Biochemist: The target is a DUF2845 domain-containing protein from Pseudomonadaceae: MKKLIFIIFLLPIYVQASMRCGSGIISEGDTIFEVERKCGSPTSREVMNPIIDPNGRTPVNSVPVENWVYGDNNGMYYFLRFINGKLEKIESRRL

The starting nanobody, numbered sequentially, is: QVQLQESGGGLVQPGGSLRLSCAASGSGSFIVVSGWYRQVPGKERELVATILRFSPNRFADSARGRFTISRGNAKNTVYLQMNNLKPEDTAVYYCWSLWFFDRPRDTWGQGTQVTVSS

Predicted structure:
């Protein structure tokens, strides 16, 4: 009894971000294919491919990055950042 | 980093028109939403209009039917066309952009005064 109460007080208040879509829930770590399958195409998509410098060397950041936006859903927007094909971060804003 | 510069404010009579411009500058940022807010002294900033790349524009109720929002040909300029202006439209108008590089970030212009008075 006393140990369970103490554990409850020590539980982290941080919750991993997620987004609900019509056919499921997505969360950090999901692949691009899984997100598109569950949520459909994003409203806006930007792809940042590795940039080769003028000397032809491999870029410092050699993995693809994609930024996806879902919205407008009654003023709600979701911002998804994919690194190397996996969802790294979900953020939301109500406008 | 995105920087915004407004222009086109001024004094106009009721029933008149003004066109506000917002020029965006800065490196490599992916602007998701652009728009206009306005502020009357002593009150909070209020949304006037937003423009999105692939979704319908949105307007505050007070602006609907009188104002339009558009992008310039180069897509680095946003315009607010204000028609049939009323004294209650008097405010400082701020350009605003929501952009997304590492996380969603806001940038604001310095503001341009619009005064509707006879």
């Amino acid at each position: 009894m006393k140990k369970l109460i103490f554990i409850i007080f020590l539980l982290p208040i941080y919750v991993q971000a997620s987004m609900r879509c019509g056919s499921g829930i997505i969360s950090e770590g999901d692949t691009i294919f899984e997100v598109e399958r569950k949520c459909g195409s994003p409203t806006s998509r930007e792809v940042m491919n590795p940039i080769i410098d003028p000397n032809g060397r491999t870029p410092v950041n050699s993995v693809p990055v994609e930024n996806w936006v879902y919205g407008d859903n009654n003023g709600m927007y979701y911002f998804l950042r994919f690194i190397n094909g996996k969802l790294e971060k979900i953020e939301s804003r109500r406008l | 980093q995105v920087q915004l510069q407004e222009s086109g404010g001024g004094l106009v009579q009721p029933g008149g028109s003004l066109r506000l411009s917002c020029a965006a500058s800065g490196s490599g940022s992916f602007i998701v939403v652009s728009g206009w807010y306005r502020q009357v002294p002593g009150k909070e900033r209020e949304l006037v209009a937003t423009i999105l790349r692939f979704s319908p524009n949105r307007f505050a109720d007070s602006a609907r039917g009188r104002f339009t929002i558009s992008r310039g040909n180069a897509k680095n300029t946003v315009y607010l066309q204000m028609n049939n202006l009323k004294p209650e439209d008097t405010a400082v108008y701020y350009c605003w952009s929501l952009w997304f590089f590492d996380r969603p970030r806001d940038t604001w212009g310095q503001g341009t005064q619009v005064t509707v008075s006879s």

Every binding outcome here comes from scoring a predicted structure, so nothing is measured.

What does L98F in CDR3 do?

Structural biologist: Leu98 rests against the target's Phe79. The mutant is far inferior by the score and has no reliable placement. A rigid ring may be too bulky here. The starting nanobody remains our reference.

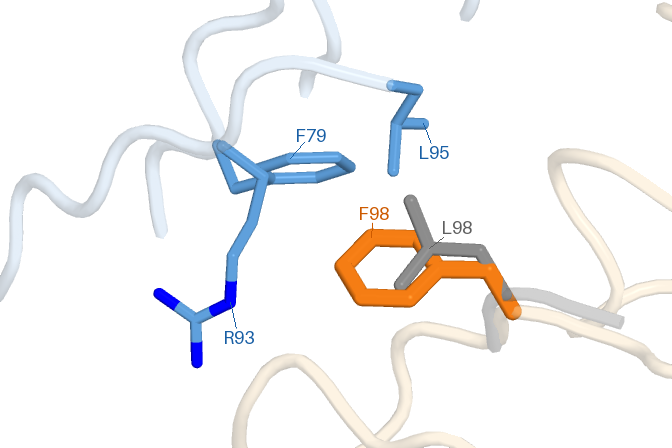
L98F beside target Phe79, Arg93 and Leu95, with the old side chain gray, the new one orange and target residues blue. These views use one predicted model apiece and draw its polar contacts as dashes; a bond that most other predictions lack is treated as absent in the text.

Biochemist: And R58M in CDR2 with F100D in CDR3?

Structural biologist: Arg58 forms a salt bridge with target Asp72, while Phe100 contacts target Asn67, Val69, Phe79 and Leu80. Computed binding goes down, and the binding geometry becomes uncertain. Either removing the charge pair or putting a carboxylate on a hydrophobic patch could be responsible.

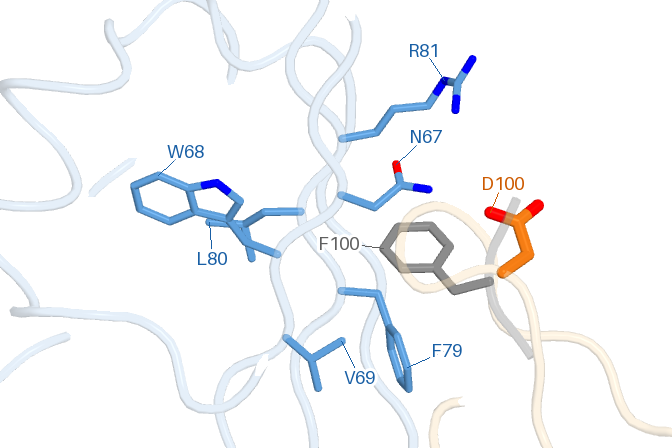
F100D overlaid on the reference pose, near target Asn67, Val69, Phe79 and Leu80.

Biochemist: What about F101L in CDR3?

Structural biologist: Phe101 touches target Met48 and makes backbone hydrogen bonds to Asn67 and Arg81. Computed binding is essentially unchanged, so the reference stays. Leucine keeps the Met48 and Asn67 contacts, suggesting the ring is dispensable.

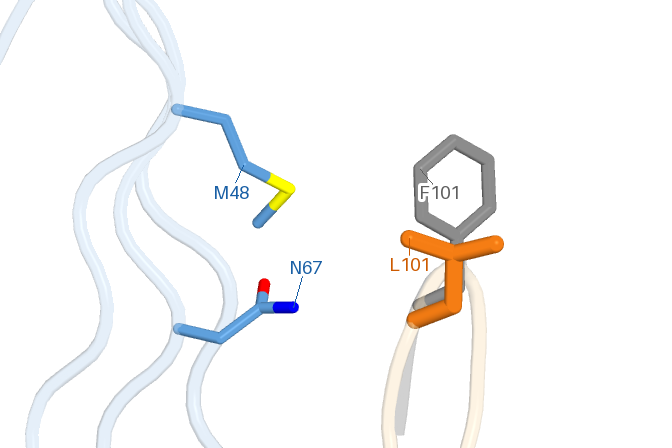
F101L beside target Met48 and Asn67.

Biochemist: How do F100L and P104L fare together in CDR3?

Structural biologist: Phe100 covers the patch around target Phe79, and Pro104 meets target Phe79 and Glu91. The pair is predicted to impair binding. No dependable pose emerges, so the contacts cannot apportion blame.

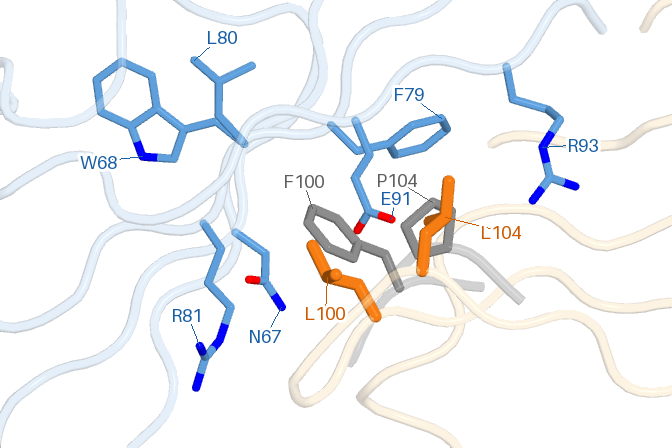
F100L and P104L near target Asn67, Phe79, Leu80 and Glu91.

Biochemist: What happens with V33I in CDR1?

Structural biologist: Val33 lies against target Tyr77 and Leu95. The mutation is predicted to stabilize the complex, and this mutant becomes the reference. Isoleucine keeps both partners, and its extra carbon probably fills the space better. Nearby, the binder's Leu52 trades target Tyr77 for Thr43.

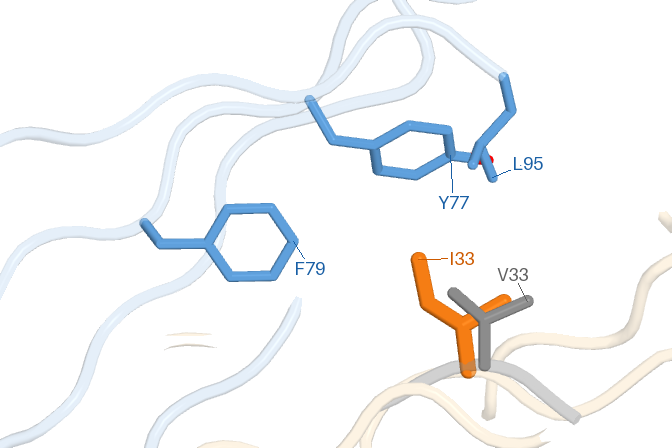
V33I beside target Tyr77, Phe79 and Leu95.

Biochemist: And S55T in CDR2 with F100N?

Structural biologist: Ser55 hydrogen-bonds to the backbone of target Gly71, and Phe100 now sits against target Asn67, Phe79, Leu80 and Arg81. This mutant is inferior by the score. The nanobody shifts, and neither new residue holds a contact. Small, polar asparagine may suit that patch poorly, though its effect isn't isolated.

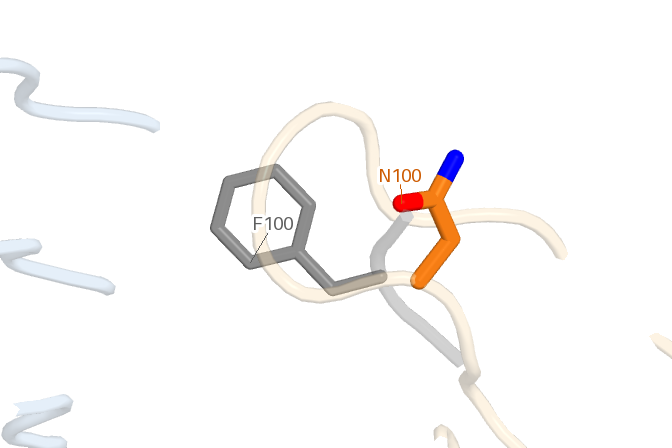
F100N, with the reference binder overlaid on the new pose.

Biochemist: What does P56S do in CDR2?

Structural biologist: Pro56 has no consistent target partner. Computed binding holds about level, and the mutation isn't kept. Serine finds no partner either, which probably explains the indifference.

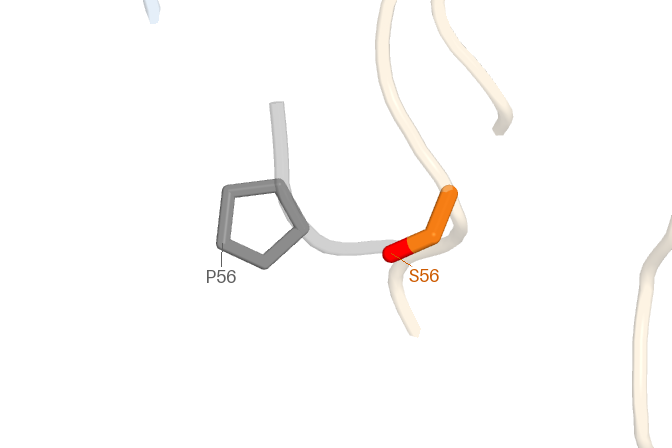
P56S, with the reference binder superimposed on the new pose.

Biochemist: How about F100W with D106S in CDR3?

Structural biologist: Phe100 occupies its usual patch, and Asp106 forms a salt bridge with target Arg93. Computed binding falls sharply, leaving no credible pose. Tryptophan may crowd the site, and serine cannot replace the negative charge. Either could matter.

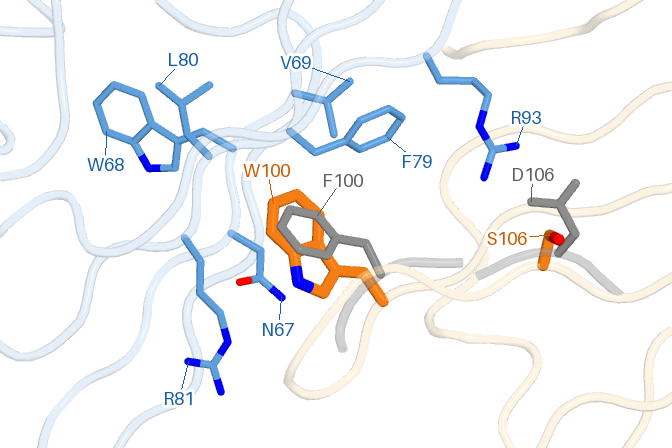
F100W and D106S overlaid on the reference pose, near target Asn67, Phe79, Arg81 and Arg93.

Biochemist: And R103T, in the same loop?

Structural biologist: Arg103 only grazes target Glu91. The mutant is comparable by the score, so the reference stands. Threonine hydrogen-bonds to Glu91, and the binder's Arg53 gains a salt bridge with target Glu46, but these additions bring no clear predicted benefit.

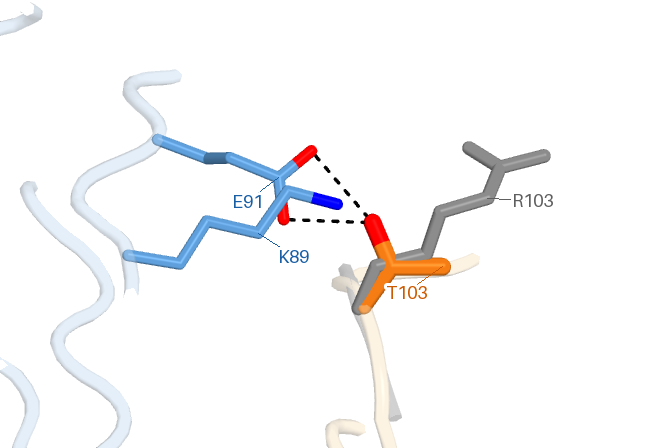
R103T beside target Lys89 and Glu91.

Biochemist: What about F54H and R58Y in CDR2?

Structural biologist: Phe54 brushes target Thr43, while Arg58 pairs with target Asp72 and hydrogen-bonds to the Leu95 backbone. Computed binding hardly moves, and neither mutation is kept. Both positions disengage, while the binder's Asn57 gains a hydrogen bond to target Tyr77. The salt bridge therefore seems replaceable.

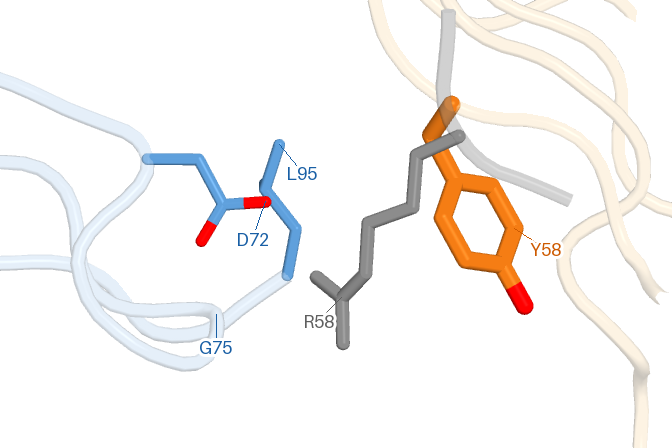
R58Y near target Asp72, Gly75 and Leu95.

Biochemist: What comes of L52D in CDR2 with D102V in CDR3?

Structural biologist: Leu52 contacts target Thr43, and Asp102 just reaches target Arg81. Together the mutations are predicted to improve binding, giving a new reference. Asp52 hydrogen-bonds to target Tyr77, and Val102 nestles against Arg81. Tyrosine's hydroxyl suits a carboxylate, and arginine's hydrocarbon stem can support valine, so either could contribute.

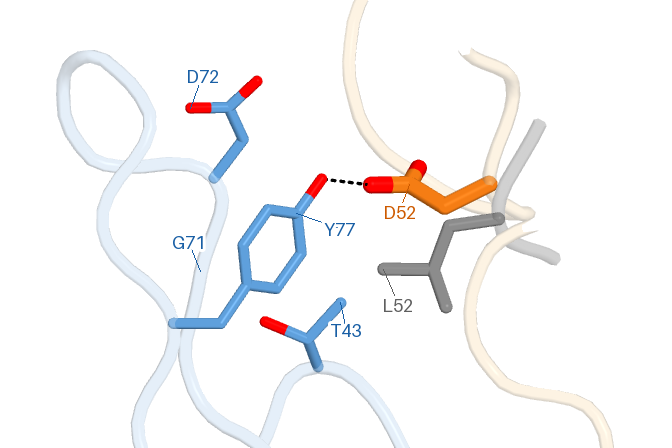
L52D among target Thr43, Gly71, Asp72 and Tyr77.

Biochemist: And P104L by itself?

Structural biologist: Pro104 lies against target Phe79, Glu91 and Arg93, with a backbone hydrogen bond to Arg93. The mutation is predicted to destabilize the complex greatly. Leucine keeps those neighbors, but the hydrogen bond moves to Glu91. The binder also loses its Val32 and Phe100 contacts with target Val69, and its Phe101 hydrogen bond to target Arg81. Removing proline's constraint may rearrange the loop in this background.

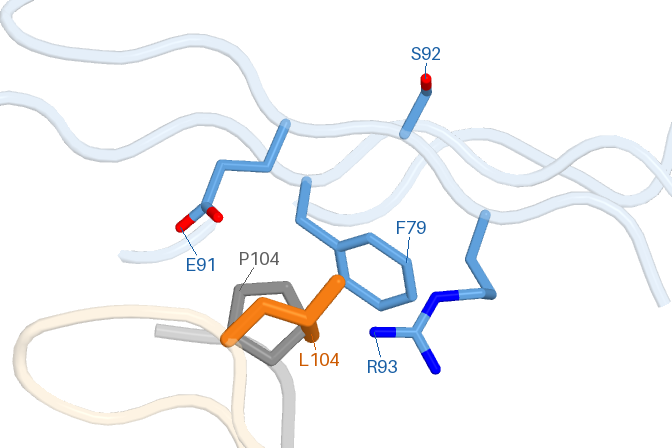
P104L beside target Phe79, Glu91, Ser92 and Arg93.

Biochemist: What if P104L comes with R53K, F54A and P56S in CDR2?

Structural biologist: Arg53 skims target Ser44, Phe54 contacts target Thr43 and Ser44, Pro56 has no regular partner, and Pro104 sits as before. Computed binding goes up, and all four mutations enter the reference. Lys53 leans on Ser44, Ala54 scarcely reaches Thr43, Ser56 hydrogen-bonds to target Asp72, and Leu104 contacts target Phe79 and Glu91. The altered CDR2 may let the nanobody accommodate leucine, but no single mutation can take the credit.

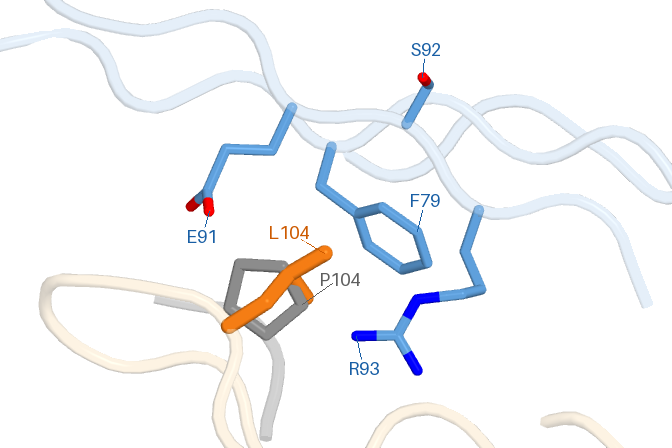
P104L in the combined mutant, near target Phe79, Glu91, Ser92 and Arg93.

Biochemist: How about D52N in CDR2 with L98Q, L104F and D106N in CDR3?

Structural biologist: Asp52 hydrogen-bonds to target Tyr77, though it lies near the like-charged Asp72. Leu98 and Leu104 both touch target Phe79, and Asp106 pairs with target Arg93. By the score, this mutant is far inferior, and it cannot be placed reliably. Disrupted hydrophobic packing and a lost salt bridge plausibly outweigh any relief of repulsion.

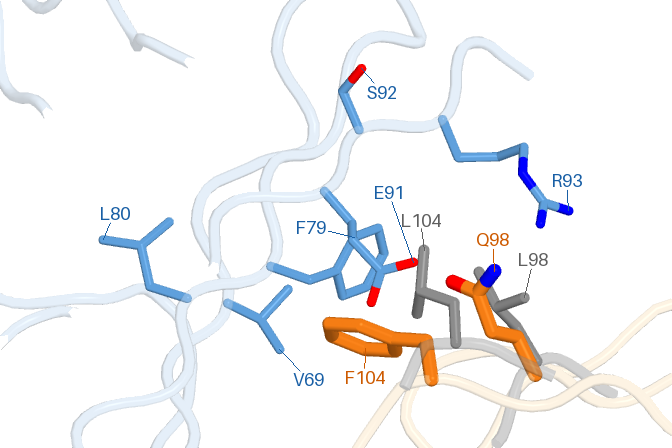
L104F and L98Q overlaid on the reference pose, near target Phe79, Glu91 and Arg93.

Biochemist: And F30V and I33G in CDR1, with F101Y and L104S?

Structural biologist: Phe30 contacts target Glu46 and Met48, and Ile33 covers target Tyr77 and Leu95. Phe101 also meets Met48, while Leu104 touches target Phe79 and Glu91. The combination is predicted to impair binding severely, with no trustworthy pose. Shrinking three hydrophobic side chains probably removes too much packing, and tyrosine's role is unresolved.

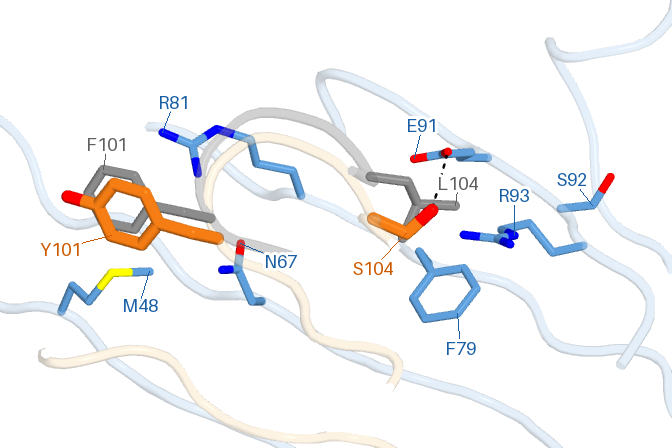
L104S and F101Y near target Met48, Asn67, Phe79 and Glu91.

Biochemist: What about S29G in CDR1, with D52S, R58Q and L104Y?

Structural biologist: Ser29 grazes target Glu46, Asp52 and Arg58 engage target Tyr77 and Asp72 respectively, and Leu104 rests on target Phe79 and Glu91. Computed binding drops steeply. Gly29 and Gln58 hold no contacts, Ser52 hardly reaches Tyr77, and Tyr104 still packs but lacks the backbone hydrogen bond to Glu91. These polar losses may add up.

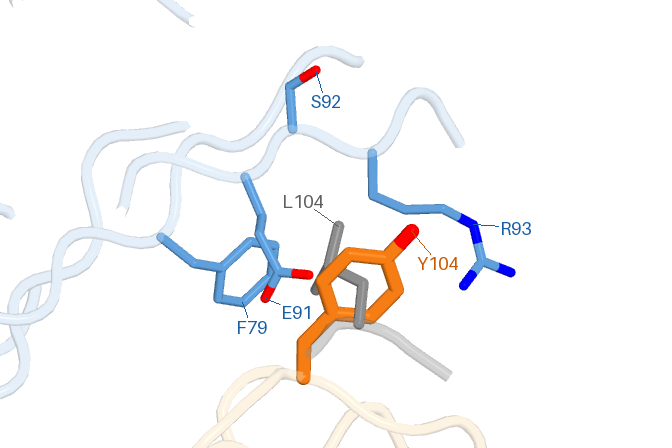
L104Y beside target Phe79, Glu91, Ser92 and Arg93.

Biochemist: Which design comes out best overall?

Structural biologist: The reference carrying V33I, L52D, R53K, F54A, P56S, D102V and P104L. It is far superior to the start by the score, and its interface is confidently predicted.

Its sequence is: QVQLQESGGGLVQPGGSLRLSCAASGSGSFIVISGWYRQVPGKERELVATIDKASSNRFADSARGRFTISRGNAKNTVYLQMNNLKPEDTAVYYCWSLWFFVRLRDTWGQGTQVTVSS

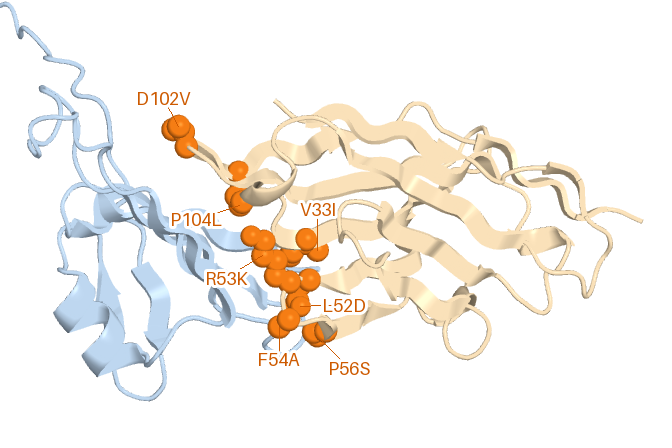
The final complex, with the target pale blue, the binder pale orange and side chains that differ from the start as orange spheres.

Biochemist: So what does this target want from a binder?

Structural biologist: The predictions favor hydrophobic side chains of fitting size across its strands. Binder Val32, Leu98, Phe100 and Leu104 gather around target Phe79, Ile33 covers target Tyr77 and Leu95, and Phe30 and Phe101 meet target Met48, although leucine also serves at 101. Val102 adds packing against target Arg81.

Around that core, they favor polar partners: Asp52 for target Tyr77, Asp106 for target Arg93, and Ser56 and the apparently replaceable Arg58 for target Asp72. Support for these comes from combined mutations.

They disfavor phenylalanine at 98 and shrinking several hydrophobic residues at once. Phe100 is safest left alone, since every mutant replacing it scores worse, though each carries another mutation. Position 104 depends on context: leucine is favored there only alongside the accompanying CDR2 changes.